User: The target is a sulfurtransferase TusA family protein from Alphaproteobacteria.

Target sequence: MHSTTPRQDSTVPDFHLDITDQVCPLTFVRTKLVIERMAPGQVVEVRLKGAEPLENVPRSVKEFGHSVLSLEAEGPSNGPNDIHILLIRKEKA

Starting minibinder: SKEEYEELTREMRETMTKMVRLTEKLLNDEVSSEEAYRRIRGFKKDRRRHKRKLRKLEREGGDPKIIAMHRRMIELLTQFINFMEMMLEERAQ

All structures and binding effects discussed here are predicted by computation, not measured in a laboratory.

What does the binder mutation E30A do?

Expert: The mutant comes out far ahead in the prediction and becomes the reference. Neither side chain at this loop position keeps contact with the target, so the effect is presumably indirect. Elsewhere, binder E24 now packs against target L33 and binder F80 against target V29, while binder M16 leaves target S60.

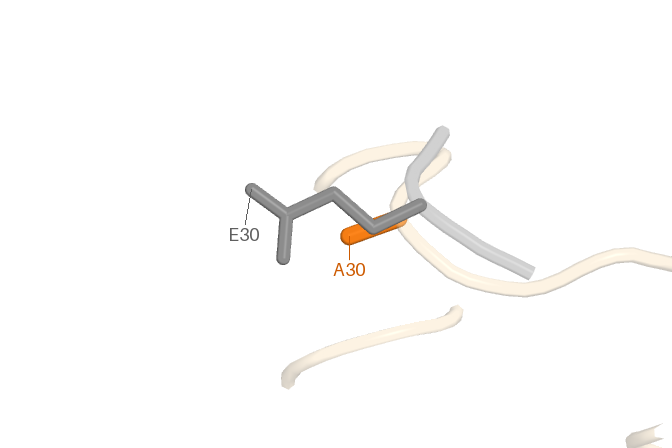
Close-up of E30A, with no target residue in range; close-ups show old side chains in gray, new ones in orange and target residues in blue. Throughout, dashed lines are the polar contacts of just the one model drawn; the text counts only contacts that most of the models share.

User: What about F83H, in helix 3?

Expert: The modelled interaction gets much weaker. F83 rests against target P25 and L26, whereas histidine keeps only L26, and binder M12, V20 and R72 lose packing too. A smaller, polar ring probably suits this nonpolar patch poorly.

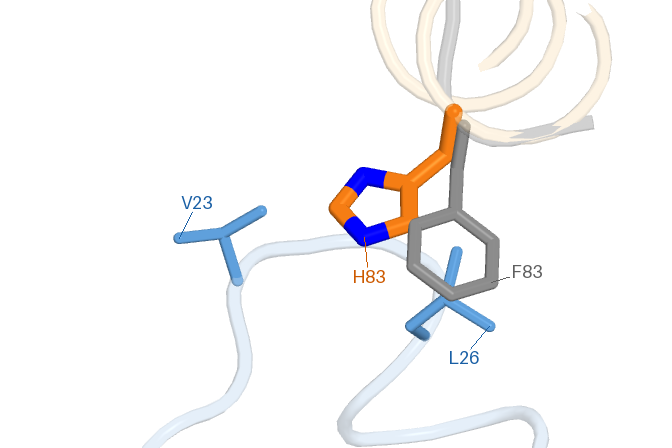
F83H in an overlay, with target V23 and L26.

User: And F83W?

Expert: This mutant falls far behind in the prediction. Tryptophan still touches target P25 and L26, though binder F80 loses target V29. The larger ring may disturb neighboring packing.

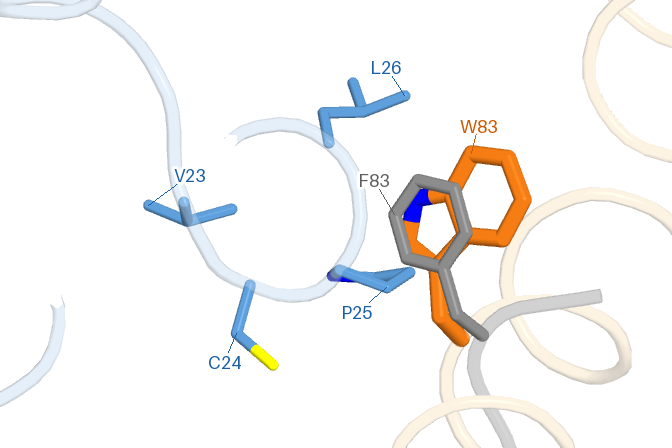
F83W with target V23, C24, P25 and L26.

User: What happens with R21K, in helix 1?

Expert: The modelled interaction weakens sharply. R21 forms a salt bridge with target E36, but with lysine no reliable binding arrangement emerges. Positive charge alone is apparently not enough here.

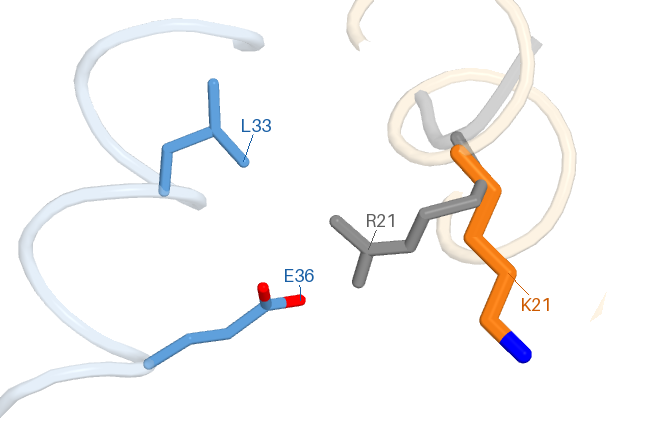
R21K with target L33 and E36.

User: How do R72Y and L76F fare together, in helix 3?

Expert: They come out behind in the prediction. Tyrosine retains arginine's hydrogen bond to target S60 and packing against R59 and E63. It removes the like-charge pairing with R59, but also the salt bridge to E63. L76 only grazes target E63, while F76 reaches target F28 and N56. Binder F80 gains target F28, and binder Q79 loses target C24. The lost salt bridge may matter, but neither mutation is isolated.

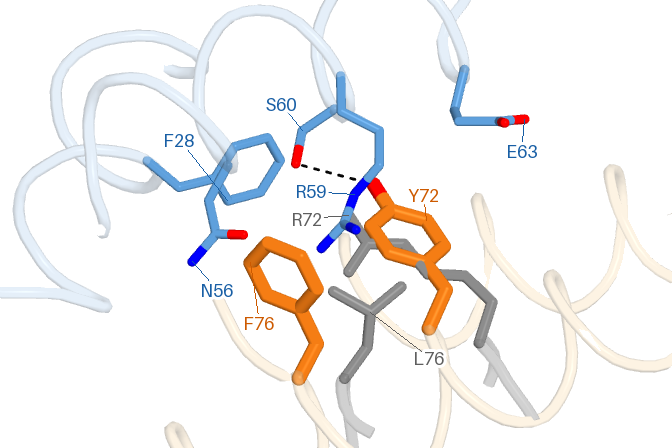
R72Y and L76F with target F28, N56, R59, S60 and E63.

User: What does R21H do?

Expert: The modelled interaction gets stronger, and this mutant becomes the reference. In place of the salt bridge, histidine hydrogen-bonds to target E36 and packs against it, while binder T17 gains contact with target K32. Given the lysine result, shape and hydrogen-bond geometry seem to count for more than charge.

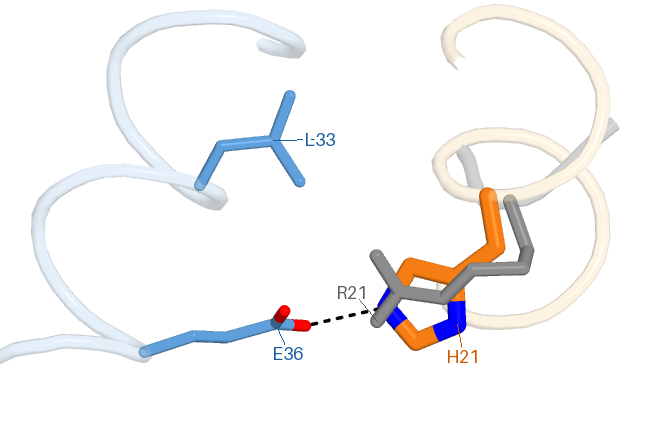
R21H with target L33 and E36.

User: What about R13Q in helix 1 with F80Y in helix 3?

Expert: The pair lands far behind in the prediction, without a dependable pose. In the reference, R13 hydrogen-bonds to the backbone of target E63 and lies against F64, while F80 covers target P25 and V29. Glutamine's shorter reach or tyrosine's hydroxyl in a nonpolar spot could be responsible.

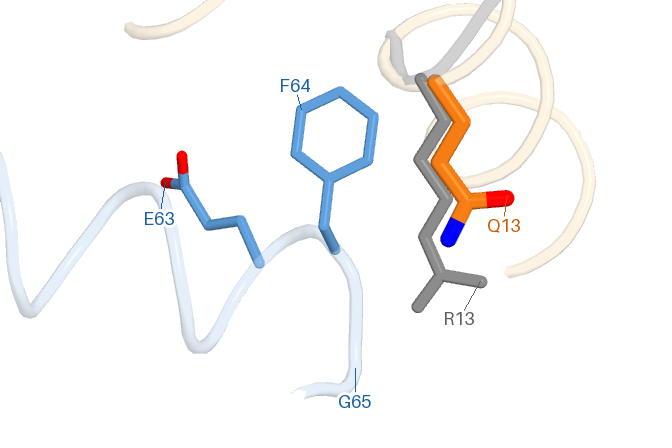
R13Q in an overlay, with target E63, F64 and G65.

User: And M16H, in helix 1?

Expert: The modelled interaction becomes far weaker, and the binder's placement is uncertain. M16 packs against target F28 and F64. A flexible, nonpolar chain likely fits those aromatic rings better than rigid, polar histidine.

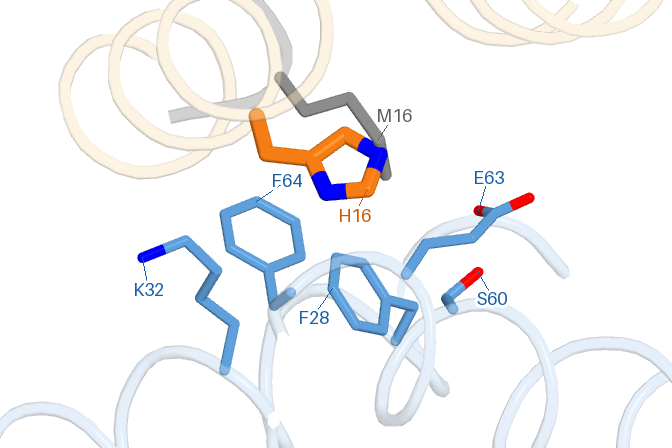
M16H in an overlay, with target F28, K32, S60, E63 and F64.

User: What does L27Q do, in helix 1?

Expert: The prediction is essentially level, and the reference stays. Glutamine gives up leucine's contact with target L26, and the binder shifts. Binder M12 trades target E63 for K32 and F64, while binder R13 trades target E63 and F64 for E36. The new contacts may offset the losses.

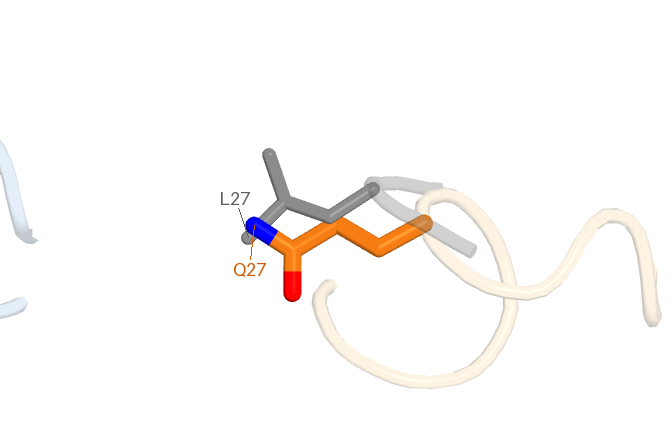
L27Q in an overlay, with no target residue in range.

User: How about T23N, in the same helix?

Expert: It comes out well behind in the prediction. T23 packs against target V29, whereas asparagine meets target L26 in a different binding pose. Threonine's methyl group probably suits the valine better than a polar amide does.

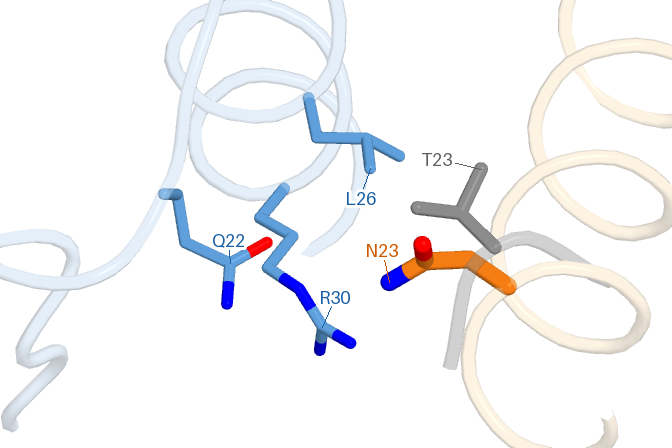
T23N in an overlay, with target Q22, L26 and R30.

User: What happens with R72I?

Expert: The modelled interaction gets considerably weaker. Isoleucine holds none of arginine's contacts with target R59, S60 and E63, likely being too short and unable to hydrogen-bond. The binder shifts, pulling its M12 and R13 away from target E63. Binder R13 moves from target F64 to E36, and binder M16 gains target V29 and K32, apparently without compensating.

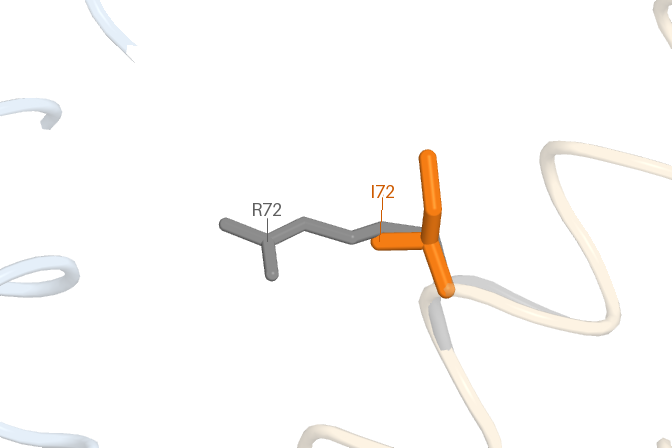
R72I in an overlay, with no target residue in range.

User: And L27V?

Expert: The prediction puts it far behind, with no trustworthy pose. Losing leucine's contact with target L26 would hardly explain this, since glutamine is tolerated. Valine's lower preference for helices may contribute.

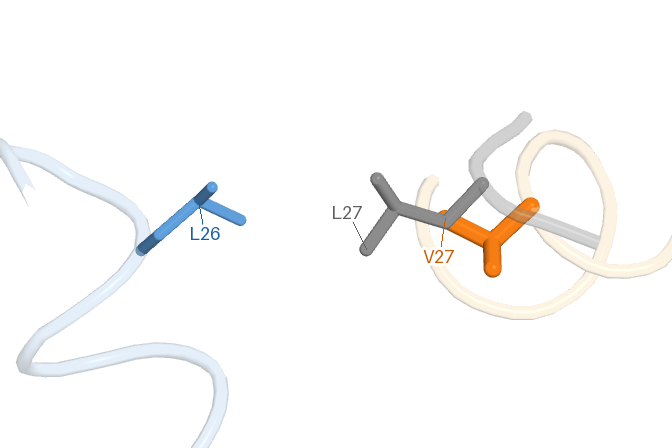
L27V in an overlay, with target L26.

User: What does R72Y do alone?

Expert: The modelled interaction is much weaker, and no convincing pose forms. Tyrosine cannot reproduce arginine's salt bridge to target E63, a plausible common weakness of the replacements here. The earlier double mutant has R21 rather than H21, so the comparison does not show that L76F compensates.

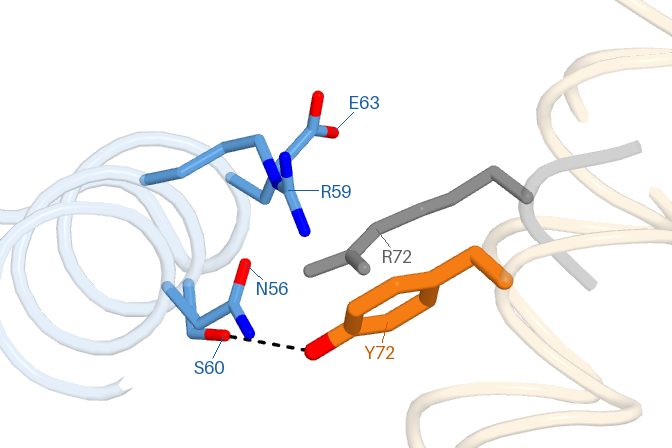
R72Y with target N56, R59, S60 and E63.

User: What about M12Y, in helix 1?

Expert: This mutant trails by a wide margin in the prediction, and its docking is unresolved. M12 lies against target E63, where a bulky, rigid ring may not fit.

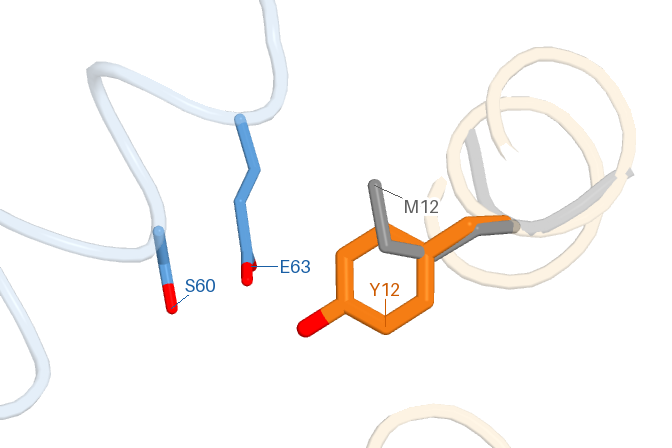
M12Y in an overlay, with target S60 and E63.

User: How does L27E fare with E75S, in helix 3?

Expert: The modelled interaction weakens greatly. Neither new side chain holds a contact, so L27's packing on target L26 and E75's salt bridge to target R59 disappear. The binder shifts: its L76 reaches target P25, its M12 leaves target E63, and its R13 leaves target E63 and F64. The two mutations' effects cannot be separated.

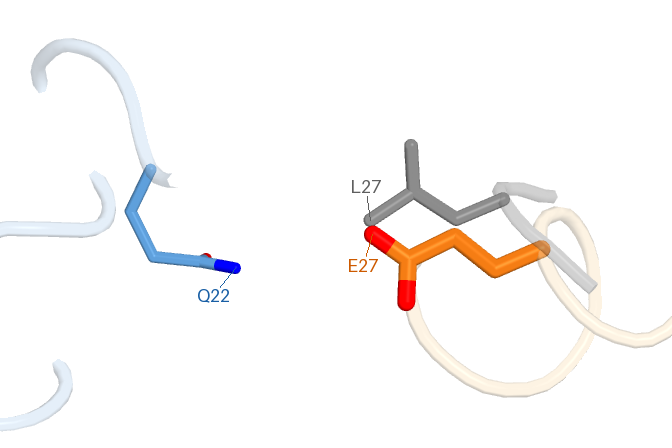
L27E in an overlay, with target Q22.

User: And H21F with F83H?

Expert: Together they come out far behind in the prediction. Phenylalanine loses histidine's hydrogen bond and packing with target E36. In a different pose, H83 leaves target L26, touches C24, P25 and F28, and hydrogen-bonds to E52. F83H also fares badly alone, so the cost of H21F is unclear.

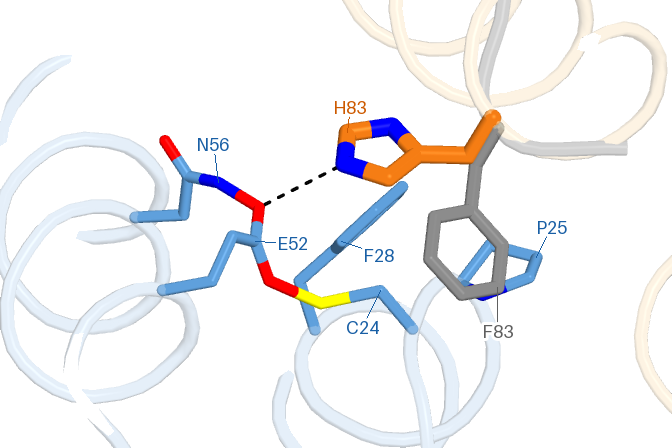
F83H in an overlay, with target C24, P25, F28, E52 and N56.

User: What about L27E with Q79I, in helix 3?

Expert: The modelled interaction gets stronger, making this mutant the reference. Position 27 exchanges packing on target L26 for a salt bridge with target R30, and position 79 moves from target C24 to P25. Charge pairing and nonpolar packing could both help, but neither is isolated. E27 makes no such bridge alongside E75S, so its role appears to depend on context.

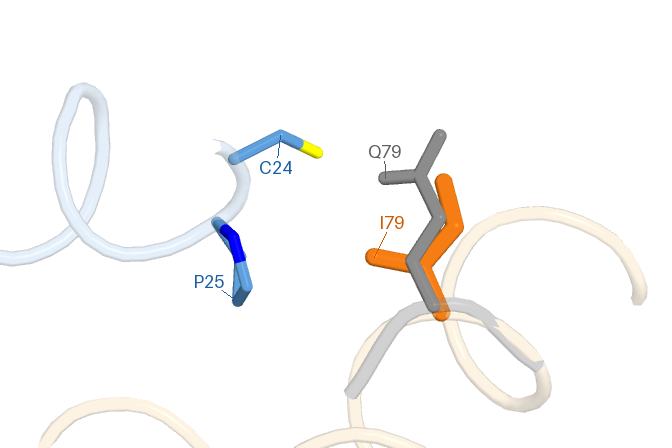
Q79I with target C24 and P25.

User: Which design is best overall?

Expert: The one carrying E30A, R21H, L27E and Q79I. It comes out far ahead of the start in the prediction, with a confidently modelled interface.

Final sequence: SKEEYEELTREMRETMTKMVHLTEKLENDAVSSEEAYRRIRGFKKDRRRHKRKLRKLEREGGDPKIIAMHRRMIELLTIFINFMEMMLEERAQ

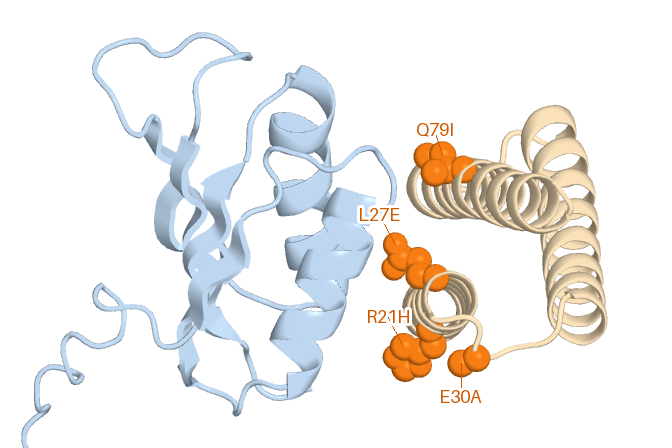
The final complex, with the target pale blue, the binder pale orange and side chains that differ from the start as orange spheres.

User: What does this target want from a binder?

Expert: The predictions favor a nonpolar center with well-placed polar partners around it. Binder I79, F80 and F83 cover target P25, with F80 also reaching V29 and F83 reaching L26. Binder M16, V20 and T23 supply compact or flexible packing across target F28, V29, L33 and F64.

Around target E63, the predictions favor keeping binder M12 for packing, R13 for its backbone hydrogen bond and R72 for its salt bridge. Along helix 1, binder T17 hydrogen-bonds to target K32 and H21 to target E36, while acidic E24 and E27 pair with target R37 and R30. Alanine is preferred to glutamate at binder position 30, despite making no steady contact.

They disfavor polar replacements at binder positions 16, 23 and 83, larger rings at 12 and 83, and tyrosine or isoleucine at 72. Even the conservative-looking R21K and L27V are predicted to weaken binding greatly.